Substitutions in a minibinder against 7-carboxy-7-deazaguanine synthase

The target is 7-carboxy-7-deazaguanine synthase from unclassified Candidatus Omnitrophota.

Target sequence: MKGRISEIFSSIQGEGVYAGQKQIFVRFSGCNLSCGYCDTDFKTFQEYSASELYSEIESLGRDFHSISFTGGEPLLQNDFLAELLSIVKRKRYKTYLETNGTLPKSLDQLINNVDIVAMDIKLPSSGGLDDFWQAHRDFLSIARGKEVFIKAVICLSTADKDVIAMYDMLQEMKYSGIVVLQPNSFEMDKLDEQLALFKKYGEGYSFHICVIPQMHKLMGVR

Starting binder: MRYDITFEEFMIILRAYTYLIRVHQKKLKNGKGDKELSELLNKMIVVVFALMKQHLEEYDRKQ

A model of the two together, with the target as the first chain:
Amino acid sequence: MKGRISEIFSSIQGEGVYAGQKQIFVRFSGCNLSCGYCDTDFKTFQEYSASELYSEIESLGRDFHSISFTGGEPLLQNDFLAELLSIVKRKRYKTYLETNGTLPKSLDQLINNVDIVAMDIKLPSSGGLDDFWQAHRDFLSIARGKEVFIKAVICLSTADKDVIAMYDMLQEMKYSGIVVLQPNSFEMDKLDEQLALFKKYGEGYSFHICVIPQMHKLMGVR
Amino acid sequence: MRYDITFEEFMIILRAYTYLIRVHQKKLKNGKGDKELSELLNKMIVVVFALMKQHLEEYDRKQ
Repeated sequence: MKGRISEIFSSIQGEGVYAGQKQIFVRFSGCNLSCGYCDTDFKTFQEYSASELYSEIESLGRDFHSISFTGGEPLLQNDFLAELLSIVKRKRYKTYLETNGTLPKSLDQLINNVDIVAMDIKLPSSGGLDDFWQAHRDFLSIARGKEVFIKAVICLSTADKDVIAMYDMLQEMKYSGIVVLQPNSFEMDKLDEQLALFKKYGEGYSFHICVIPQMHKLMGVR
Repeated sequence: MRYDITFEEFMIILRAYTYLIRVHQKKLKNGKGDKELSELLNKMIVVVFALMKQHLEEYDRKQ
């Protein structure tokens, strides 16, 4: 079985609560969403067997925190990802999954071999998308058996009601971890007041709200 | 306000900040939330964000 992979490289994580950590990135081709703020090009790819891809990962050495499975959406290739995760876990790598949080059945197939889940919640008003609240609930119910943090992109277009709906959903689910508000990097200089307000909305909930901007540009990362 | 902090020093500060966030996450998951740490993290992000904006401006100027 072959996977469609856009790129494999070692670099510094620029997003979320692991920002600043060295990782190996495996960028999967394809996504099930068309988010307006997405800046990733995943149209080009090469095909790998899981053993071929592991050889590429091994060639990058061991001086890194974890392997980040990212992309578009890695869970679109869940059978290949499951095989690859099995190999790298047997080789004692730490595994880190970046995901849009919309494919709970695919996650369930492979969650046992994932160490860290970086789970997006896609706010409808941020991406110009339909809502995915039920899919996100189902996804988190599976992911919470592992280390998981929540990340949501904030745009000028992001409506208060969507942020509050996310907080209410997380509270109902008794989520007690970190929620990262990530400003859209192209609008970041205009979002200070909105981010402060959204952070204030989260006071009194059972989880911690923090703002962590995307750092990829400063780090010269791909 | 401009800070006399190099990019390399900023990266160290960023890693320290995100480390403390992960410590806090573990405490929250175990039902042992730490209000003092939470308040510190809220203050640290102001400085981290200011440093990030400063270095982005310097990066953009060199293009």

All structures and outcomes here are computed predictions about the interface, not measurements.

1. Is the R15K/T18N/L28M variant predicted to lose affinity against the starting design, the first incumbent? Yes, affinity is lost. In the incumbent, Arg15 rests on target Gly20, Thr18 touches target Val17 and hydrogen-bonds to the Ala19 backbone, and Leu28 lies against target Ser176, Gly177 and His208. The variant cannot be placed reliably on the target, and the substitutions cannot be judged separately.

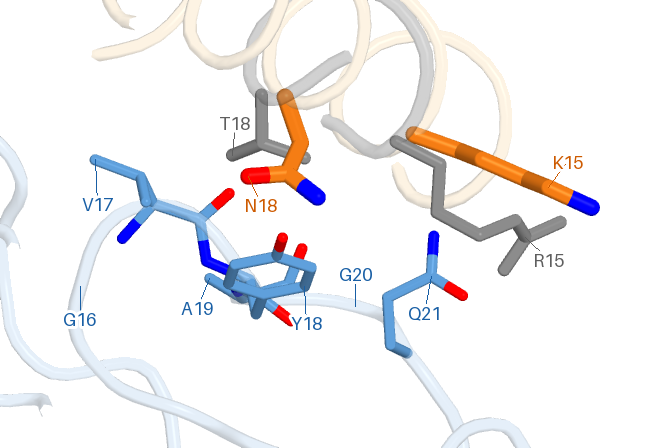
T18N and R15K overlaid on the incumbent's pose near target Val17, Ala19 and Gly20, with old side chains gray, new ones orange and target residues blue. Here and below, any dashes link polar atoms that lie close in one sampled model; the discussion ignores those that don't recur across predictions.

2. Would the Y59W variant be preferred for engaging the target? No, the incumbent is predicted to bind better. Its Tyr59, in the second helix, leans on target Lys217. The larger tryptophan ring may fit poorly there, though the modelled complex is too uncertain to show this.

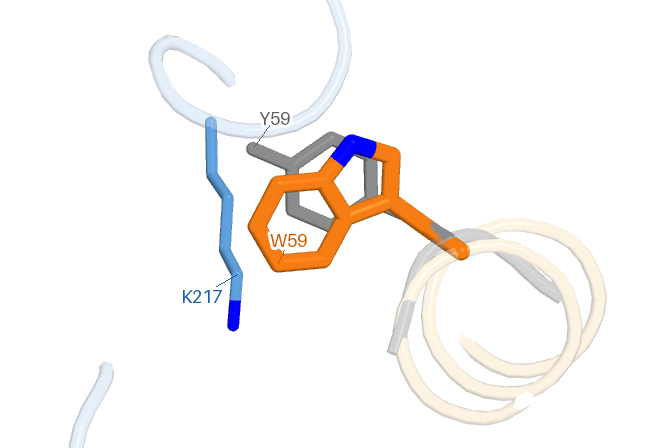
Y59W overlaid on the incumbent's pose beside target Lys217.

3. True or false: the R15Y/R22F/L41H variant is predicted to bind less tightly than the incumbent. True, it is weaker. Before the change, binder Arg15 meets target Gly20, binder Arg22 lies along target Val17 and Tyr18 and hydrogen-bonds to the Val17 backbone, and binder Leu41 grazes target His208. Phenylalanine cannot make that hydrogen bond, a possible cost, but the variant has no dependable pose to inspect.

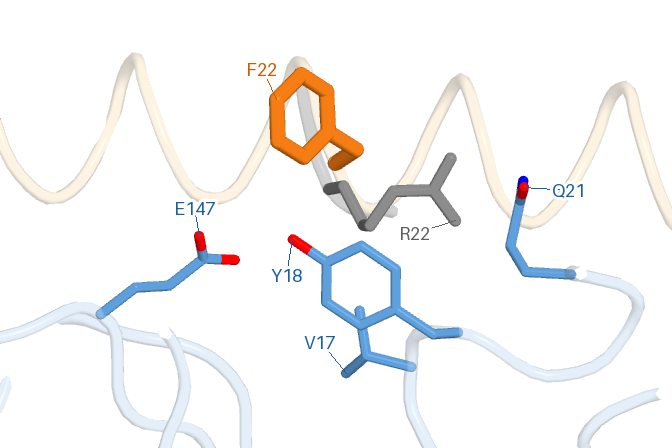
R22F near target Val17, Tyr18, Gln21 and Glu147.

4. Is the R22V variant predicted to improve on the incumbent? No, it is a step backward. This isolates binder Arg22 in the first helix, and the binding geometry again becomes uncertain. Valine, like phenylalanine, has no side-chain donor for the backbone of target Val17, which suggests that arginine's reach and hydrogen bonding matter here.

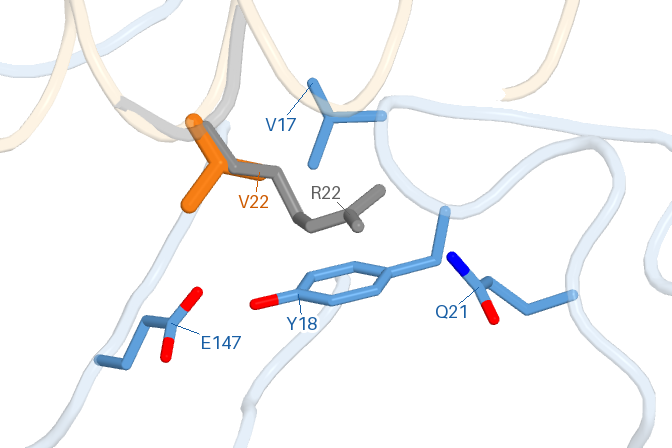
R22V beside target Val17 and Tyr18.

5. Does the R15M/Y17I/L28V variant lose affinity? Yes, predicted affinity falls. The incumbent sets Arg15 against target Gly20, Tyr17 against target Ile212, and Leu28 against the target loop at Ser176 and Gly177. Isoleucine and valine branch close to the backbone and may reach these surfaces less well, but no trustworthy pose supports blaming any one substitution.

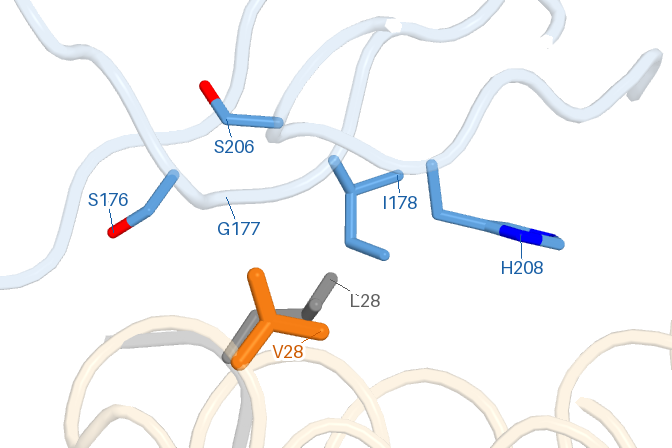
L28V overlaid on the incumbent's pose near target Ser176, Gly177 and His208.

6. Would the K29W/F49V/M52I variant be preferred over the incumbent? Yes, it is predicted to bind far better and becomes the incumbent. Binder Lys29 had a hydrogen bond to the backbone of target Lys146; Trp29 instead lies against target Arg144 and Val148 and makes a backbone-to-backbone hydrogen bond with Ser176. In the second helix, Val49 keeps contact with target Pro213, and Ile52 with target Pro213 and Met215 but no longer Leu218. Both leave target Met188, which binder Lys53 now touches, and binder Gln25 shifts its hydrogen bond from the target's Val148 backbone to Glu147. Compact hydrophobic side chains may seat the helix better, but the gain belongs to the substitutions as a group.

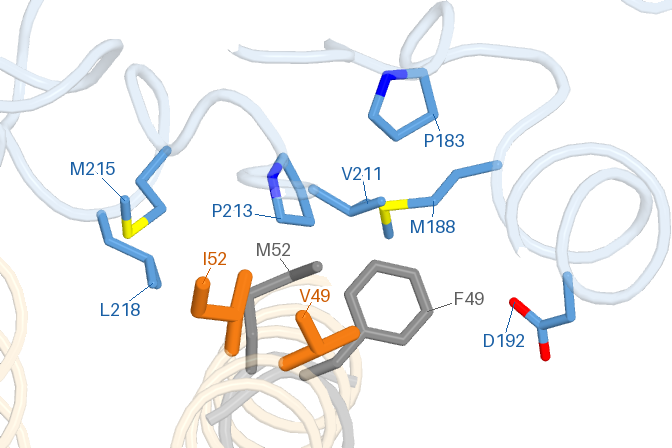
M52I and F49V near target Met188, Pro213, Met215 and Leu218.

7. True or false: the K53E variant binds less tightly than the incumbent in the prediction. True, and by a wide margin. Binder Lys53 rests on target Met188 and forms a salt bridge with target Asp192, whereas Glu53 holds no lasting contact. Reversing the charge probably turns attraction into repulsion. Farther away, binder Gln25 loses target Glu147 and binder Trp29 loses target Val148.

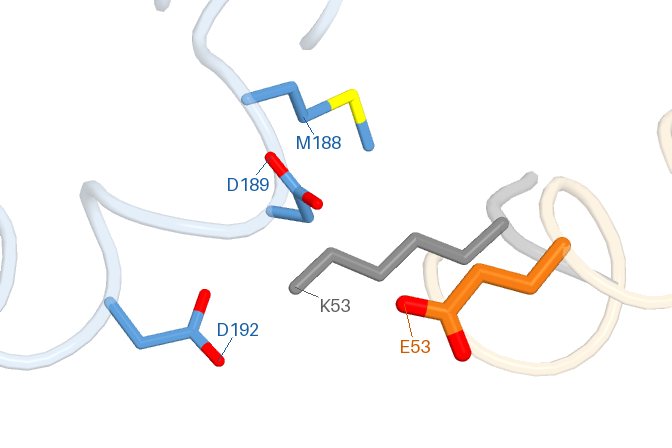
K53E near target Met188, Asp189 and Asp192.

8. Is the L41V variant predicted to be an improvement? No, it is a large step backward. Binder Leu41 only brushes target His208, so its contacts do not explain the size of the loss, or why the variant lacks a reliable pose. Valine's shorter reach and weaker preference for helices might disturb the binder itself.

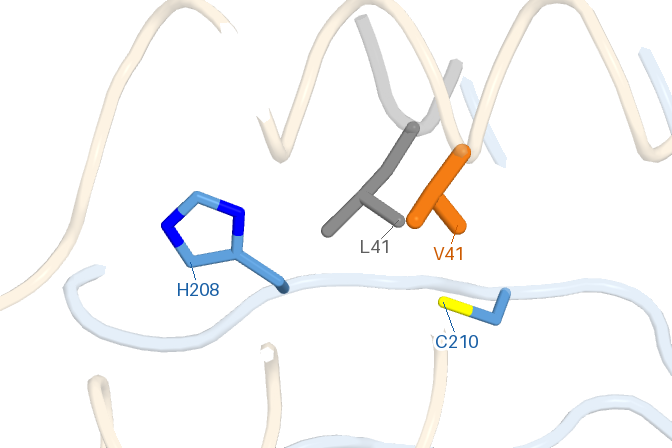
L41V near target His208 and Cys210.

9. Does the F7L/L28Y/L56F variant lose affinity? Yes, predicted affinity drops sharply. In the incumbent, Phe7 and Leu56 share target Leu218, Leu56 also meets target Lys217, and Leu28 sits against target Ser176 and Gly177. The new rings could crowd these sites, or the smaller Leu7 could leave a gap; the complex is too poorly defined to tell.

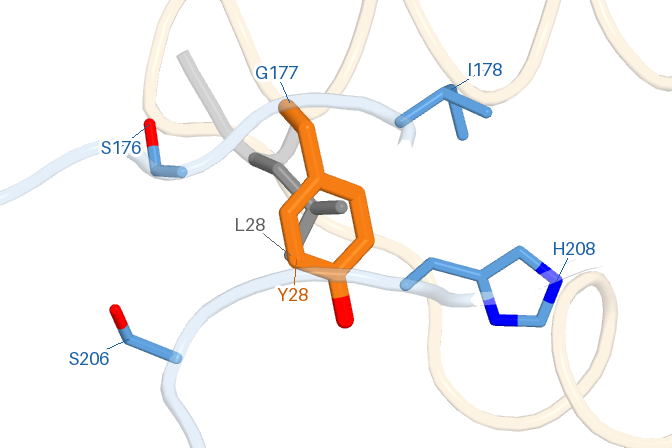
L28Y near target Ser176, Gly177 and His208.

10. Would the L14F/I21A/Q25A variant be preferred for engaging the target? No, the incumbent is expected to bind far better. Binder Phe14 adds target Ile212 to leucine's contacts with Ala19 and Met215. However, binder Ala21 scarcely reaches target Val17, Ile178 and Cys210, which isoleucine covered, and binder Ala25 cannot hydrogen-bond to target Glu147. These losses plausibly outweigh the packing gained here and elsewhere.

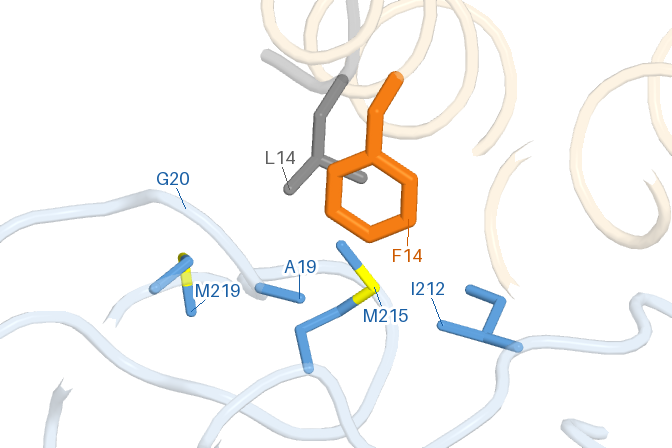
L14F among target Ala19, Ile212 and Met215.

11. True or false: the I21L variant binds less tightly than the incumbent. False; it is predicted to bind more tightly and is carried forward. Binder Leu21 meets target Val17, Ile178 and Cys210 just as isoleucine did, while binder Leu41 settles against target His208. So small a change in contacts explains little, though leucine's shape may suit this hydrophobic patch, or the helix, better.

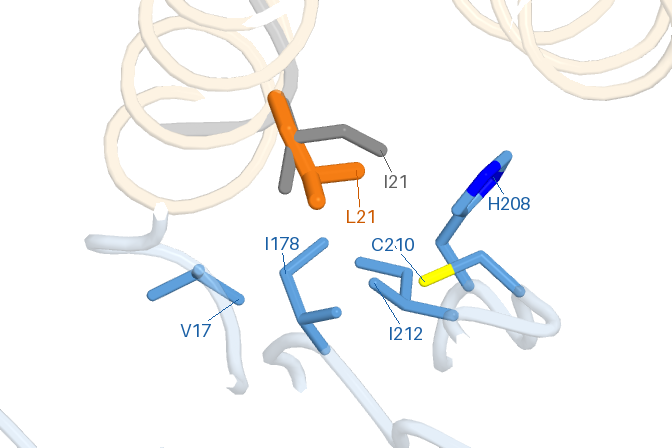
I21L among target Val17, Ile178 and Cys210.

12. Is the L21F/W29S/K53N variant predicted to improve on the incumbent? No, it falls far behind. The substitutions enlarge the side chain facing target Val17, Ile178 and Cys210, remove the ring against target Arg144 and Val148, and remove the charge paired with target Asp192. No credible pose emerges. Losing the salt bridge would fit the K53E result, but any of the changes may contribute.

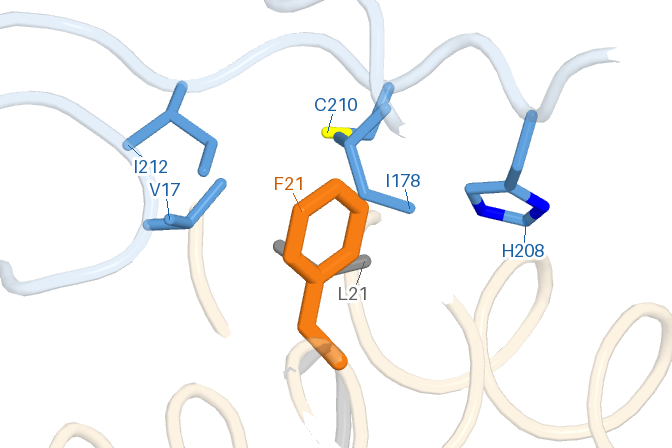
L21F overlaid on the incumbent's pose near target Val17, Ile178 and Cys210.

13. Does the L41F/I45S/I52L variant lose affinity? Yes, the computed loss is large. Binder Phe41 only skims target His208, where leucine had packed, and binder Ser45 hardly reaches target Val211, where isoleucine had rested. Binder Leu52 keeps the contacts with target Pro213 and Met215, so the other two substitutions seem likelier causes. The first helix also loses packing at Thr18 and Leu21.

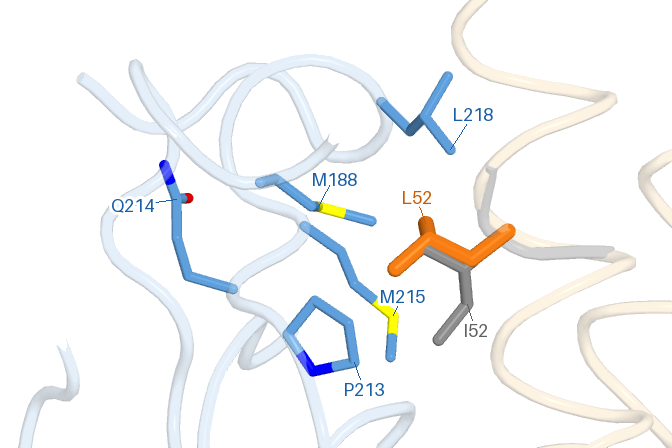
I52L beside target Pro213 and Met215.

14. Would the I45E variant be preferred over the incumbent? Yes, it is predicted to bind better and takes its place. Binder Ile45 simply rested on target Val211. Glu45 lies along target Lys199, Cys210 and Val211, forms a salt bridge with Lys199 and hydrogen-bonds to the Val211 backbone. These polar partners appear to suit a carboxylate well enough to offset lost packing between binder Leu21 and target Val17 and Ile178, and between binder Leu41 and target His208.

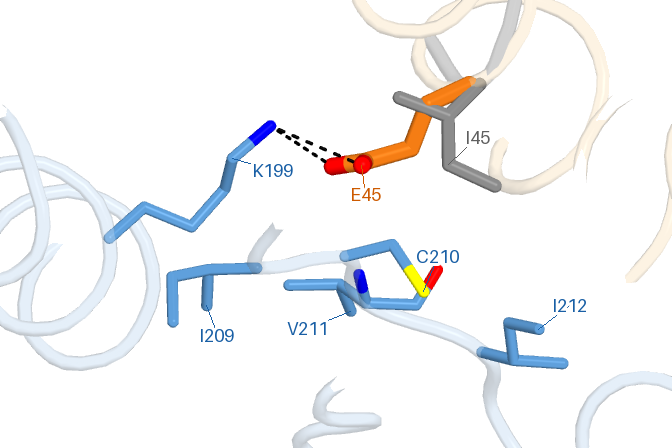
I45E near target Lys199, Cys210 and Val211.

15. True or false: the L14V/I52E/L56Y variant is predicted to bind less tightly than the incumbent. True, it is weaker. Binder Val14 keeps target Ala19 and Met215 and adds Pro213, while binder Glu52 and Tyr56 both gain hydrogen bonds to the backbone of target Gln214. Yet position 52 trades target Met215 for Met188, and binder Val49, Lys53 and Tyr59 lose packing. Placing a charge on a largely hydrophobic surface may cost more than the new bonds repay.

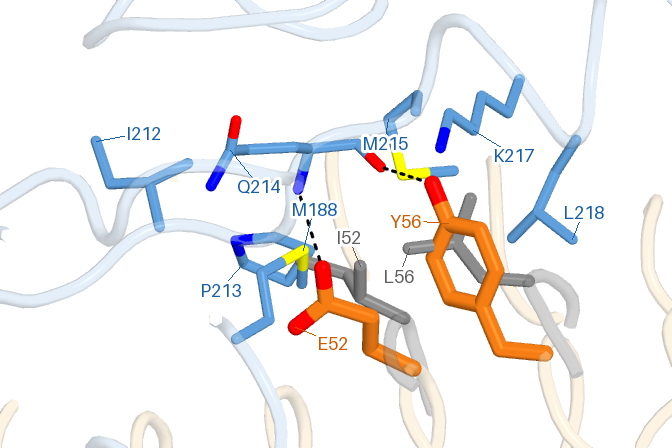
L56Y and I52E near target Met188, Pro213, Gln214 and Lys217.

16. Is the N42R variant predicted to be an improvement? No, it is roughly equal, and the incumbent stays. Binder Asn42 hydrogen-bonds to target Lys199, whereas Arg42 merely grazes target His208. Binder Gln25 also exchanges its bond to target Glu147 for contact with Gly177. Neither hydrogen bond seems essential in this setting.

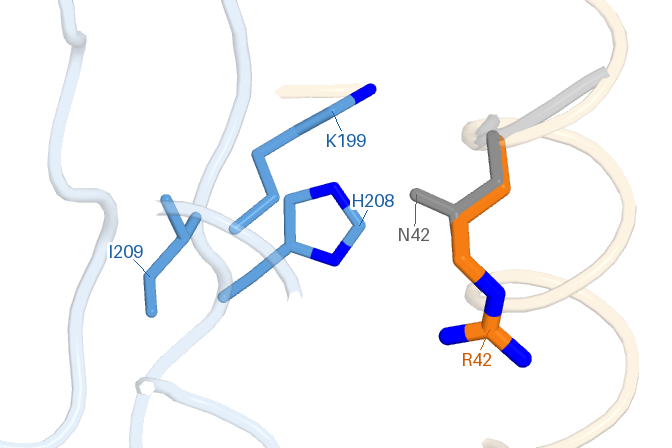
N42R near target Lys199, His208 and Ile209.

17. Does the R15K/W29K/E36A variant lose affinity? No, predicted affinity is preserved, and the incumbent is retained. Binder Lys15 touches target Gly20 as arginine did, and binder position 36 has no stable target contact either way. The incumbent's Trp29 by now holds only its backbone bond to target Ser176, while Lys29 makes glancing contacts nearby. This hints that the tryptophan is dispensable here, although the substitutions could offset one another.

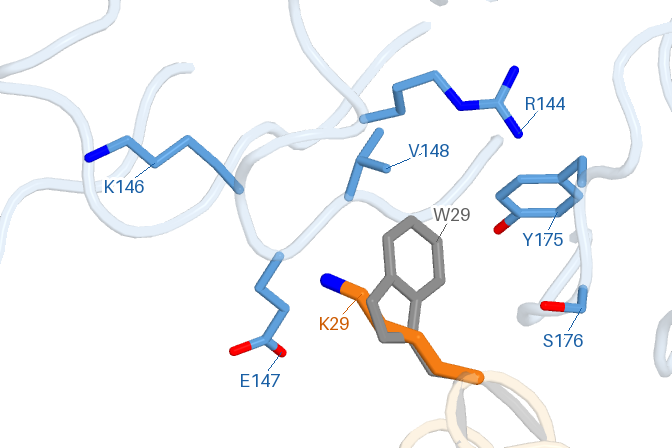
W29K near target Arg144, Lys146, Glu147 and Ser176.

18. Would the L41M variant be preferred over the incumbent? No; neither is predicted to bind better, so leucine stays. Both side chains just brush target His208, and the variant loses the contact between binder Tyr17 and target Ile212. Methionine, like leucine and unlike valine, is long and favors helices, which may explain why it is tolerated.

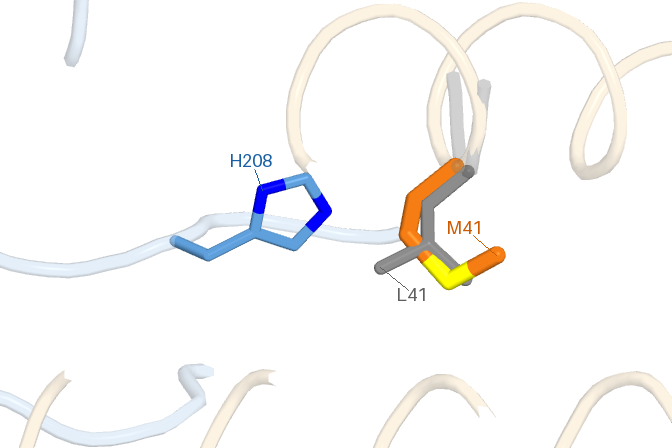
L41M beside target His208.

The best design overall is variant 14, which carries I21L, K29W, I45E, F49V and M52I. It has a confidently modelled interface and is predicted to bind far better than the start.

Final binder: MRYDITFEEFMIILRAYTYLLRVHQKKLWNGKGDKELSELLNKMEVVVVALIKQHLEEYDRKQ

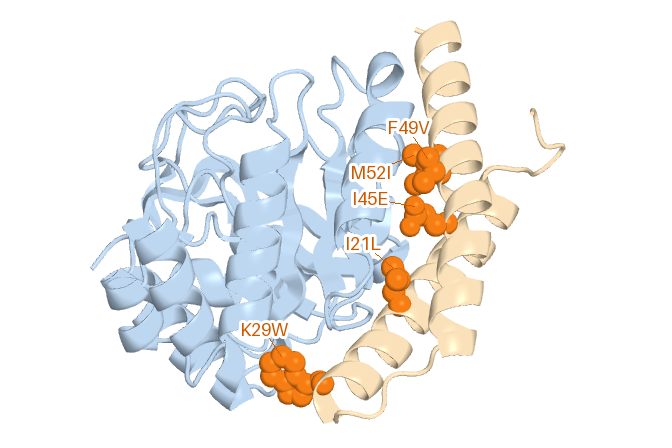
The final complex, with the target pale blue, the binder pale orange and side chains that differ from the start as orange spheres.

On the binder's first helix, the predictions favor a medium-sized aliphatic side chain at position 21, leucine over isoleucine, facing target Cys210. They also favor keeping Arg22, which reaches the backbone of target Val17. Binder Leu14, Tyr17, Thr18 and Leu28 provide surrounding contacts, though they are changed only in combinations and their individual worth is unknown.

On the second helix, the predictions favor complementary charges: Glu45 for target Lys199 and Lys53 for target Asp192. Compact hydrophobic residues at binder positions 49 and 52 appear to suit target Pro213, and position 41 does best with leucine or methionine. Binder position 42 tolerates arginine, and positions 15, 29 and 36 show some latitude.

The single substitutions the predictions disfavor are valine at binder position 22 or 41, glutamate at 53 and tryptophan in place of Tyr59. Less certainly, because the evidence comes from combined substitutions, they also disfavor alanine or phenylalanine at 21, serine at 45 and glutamate at 52.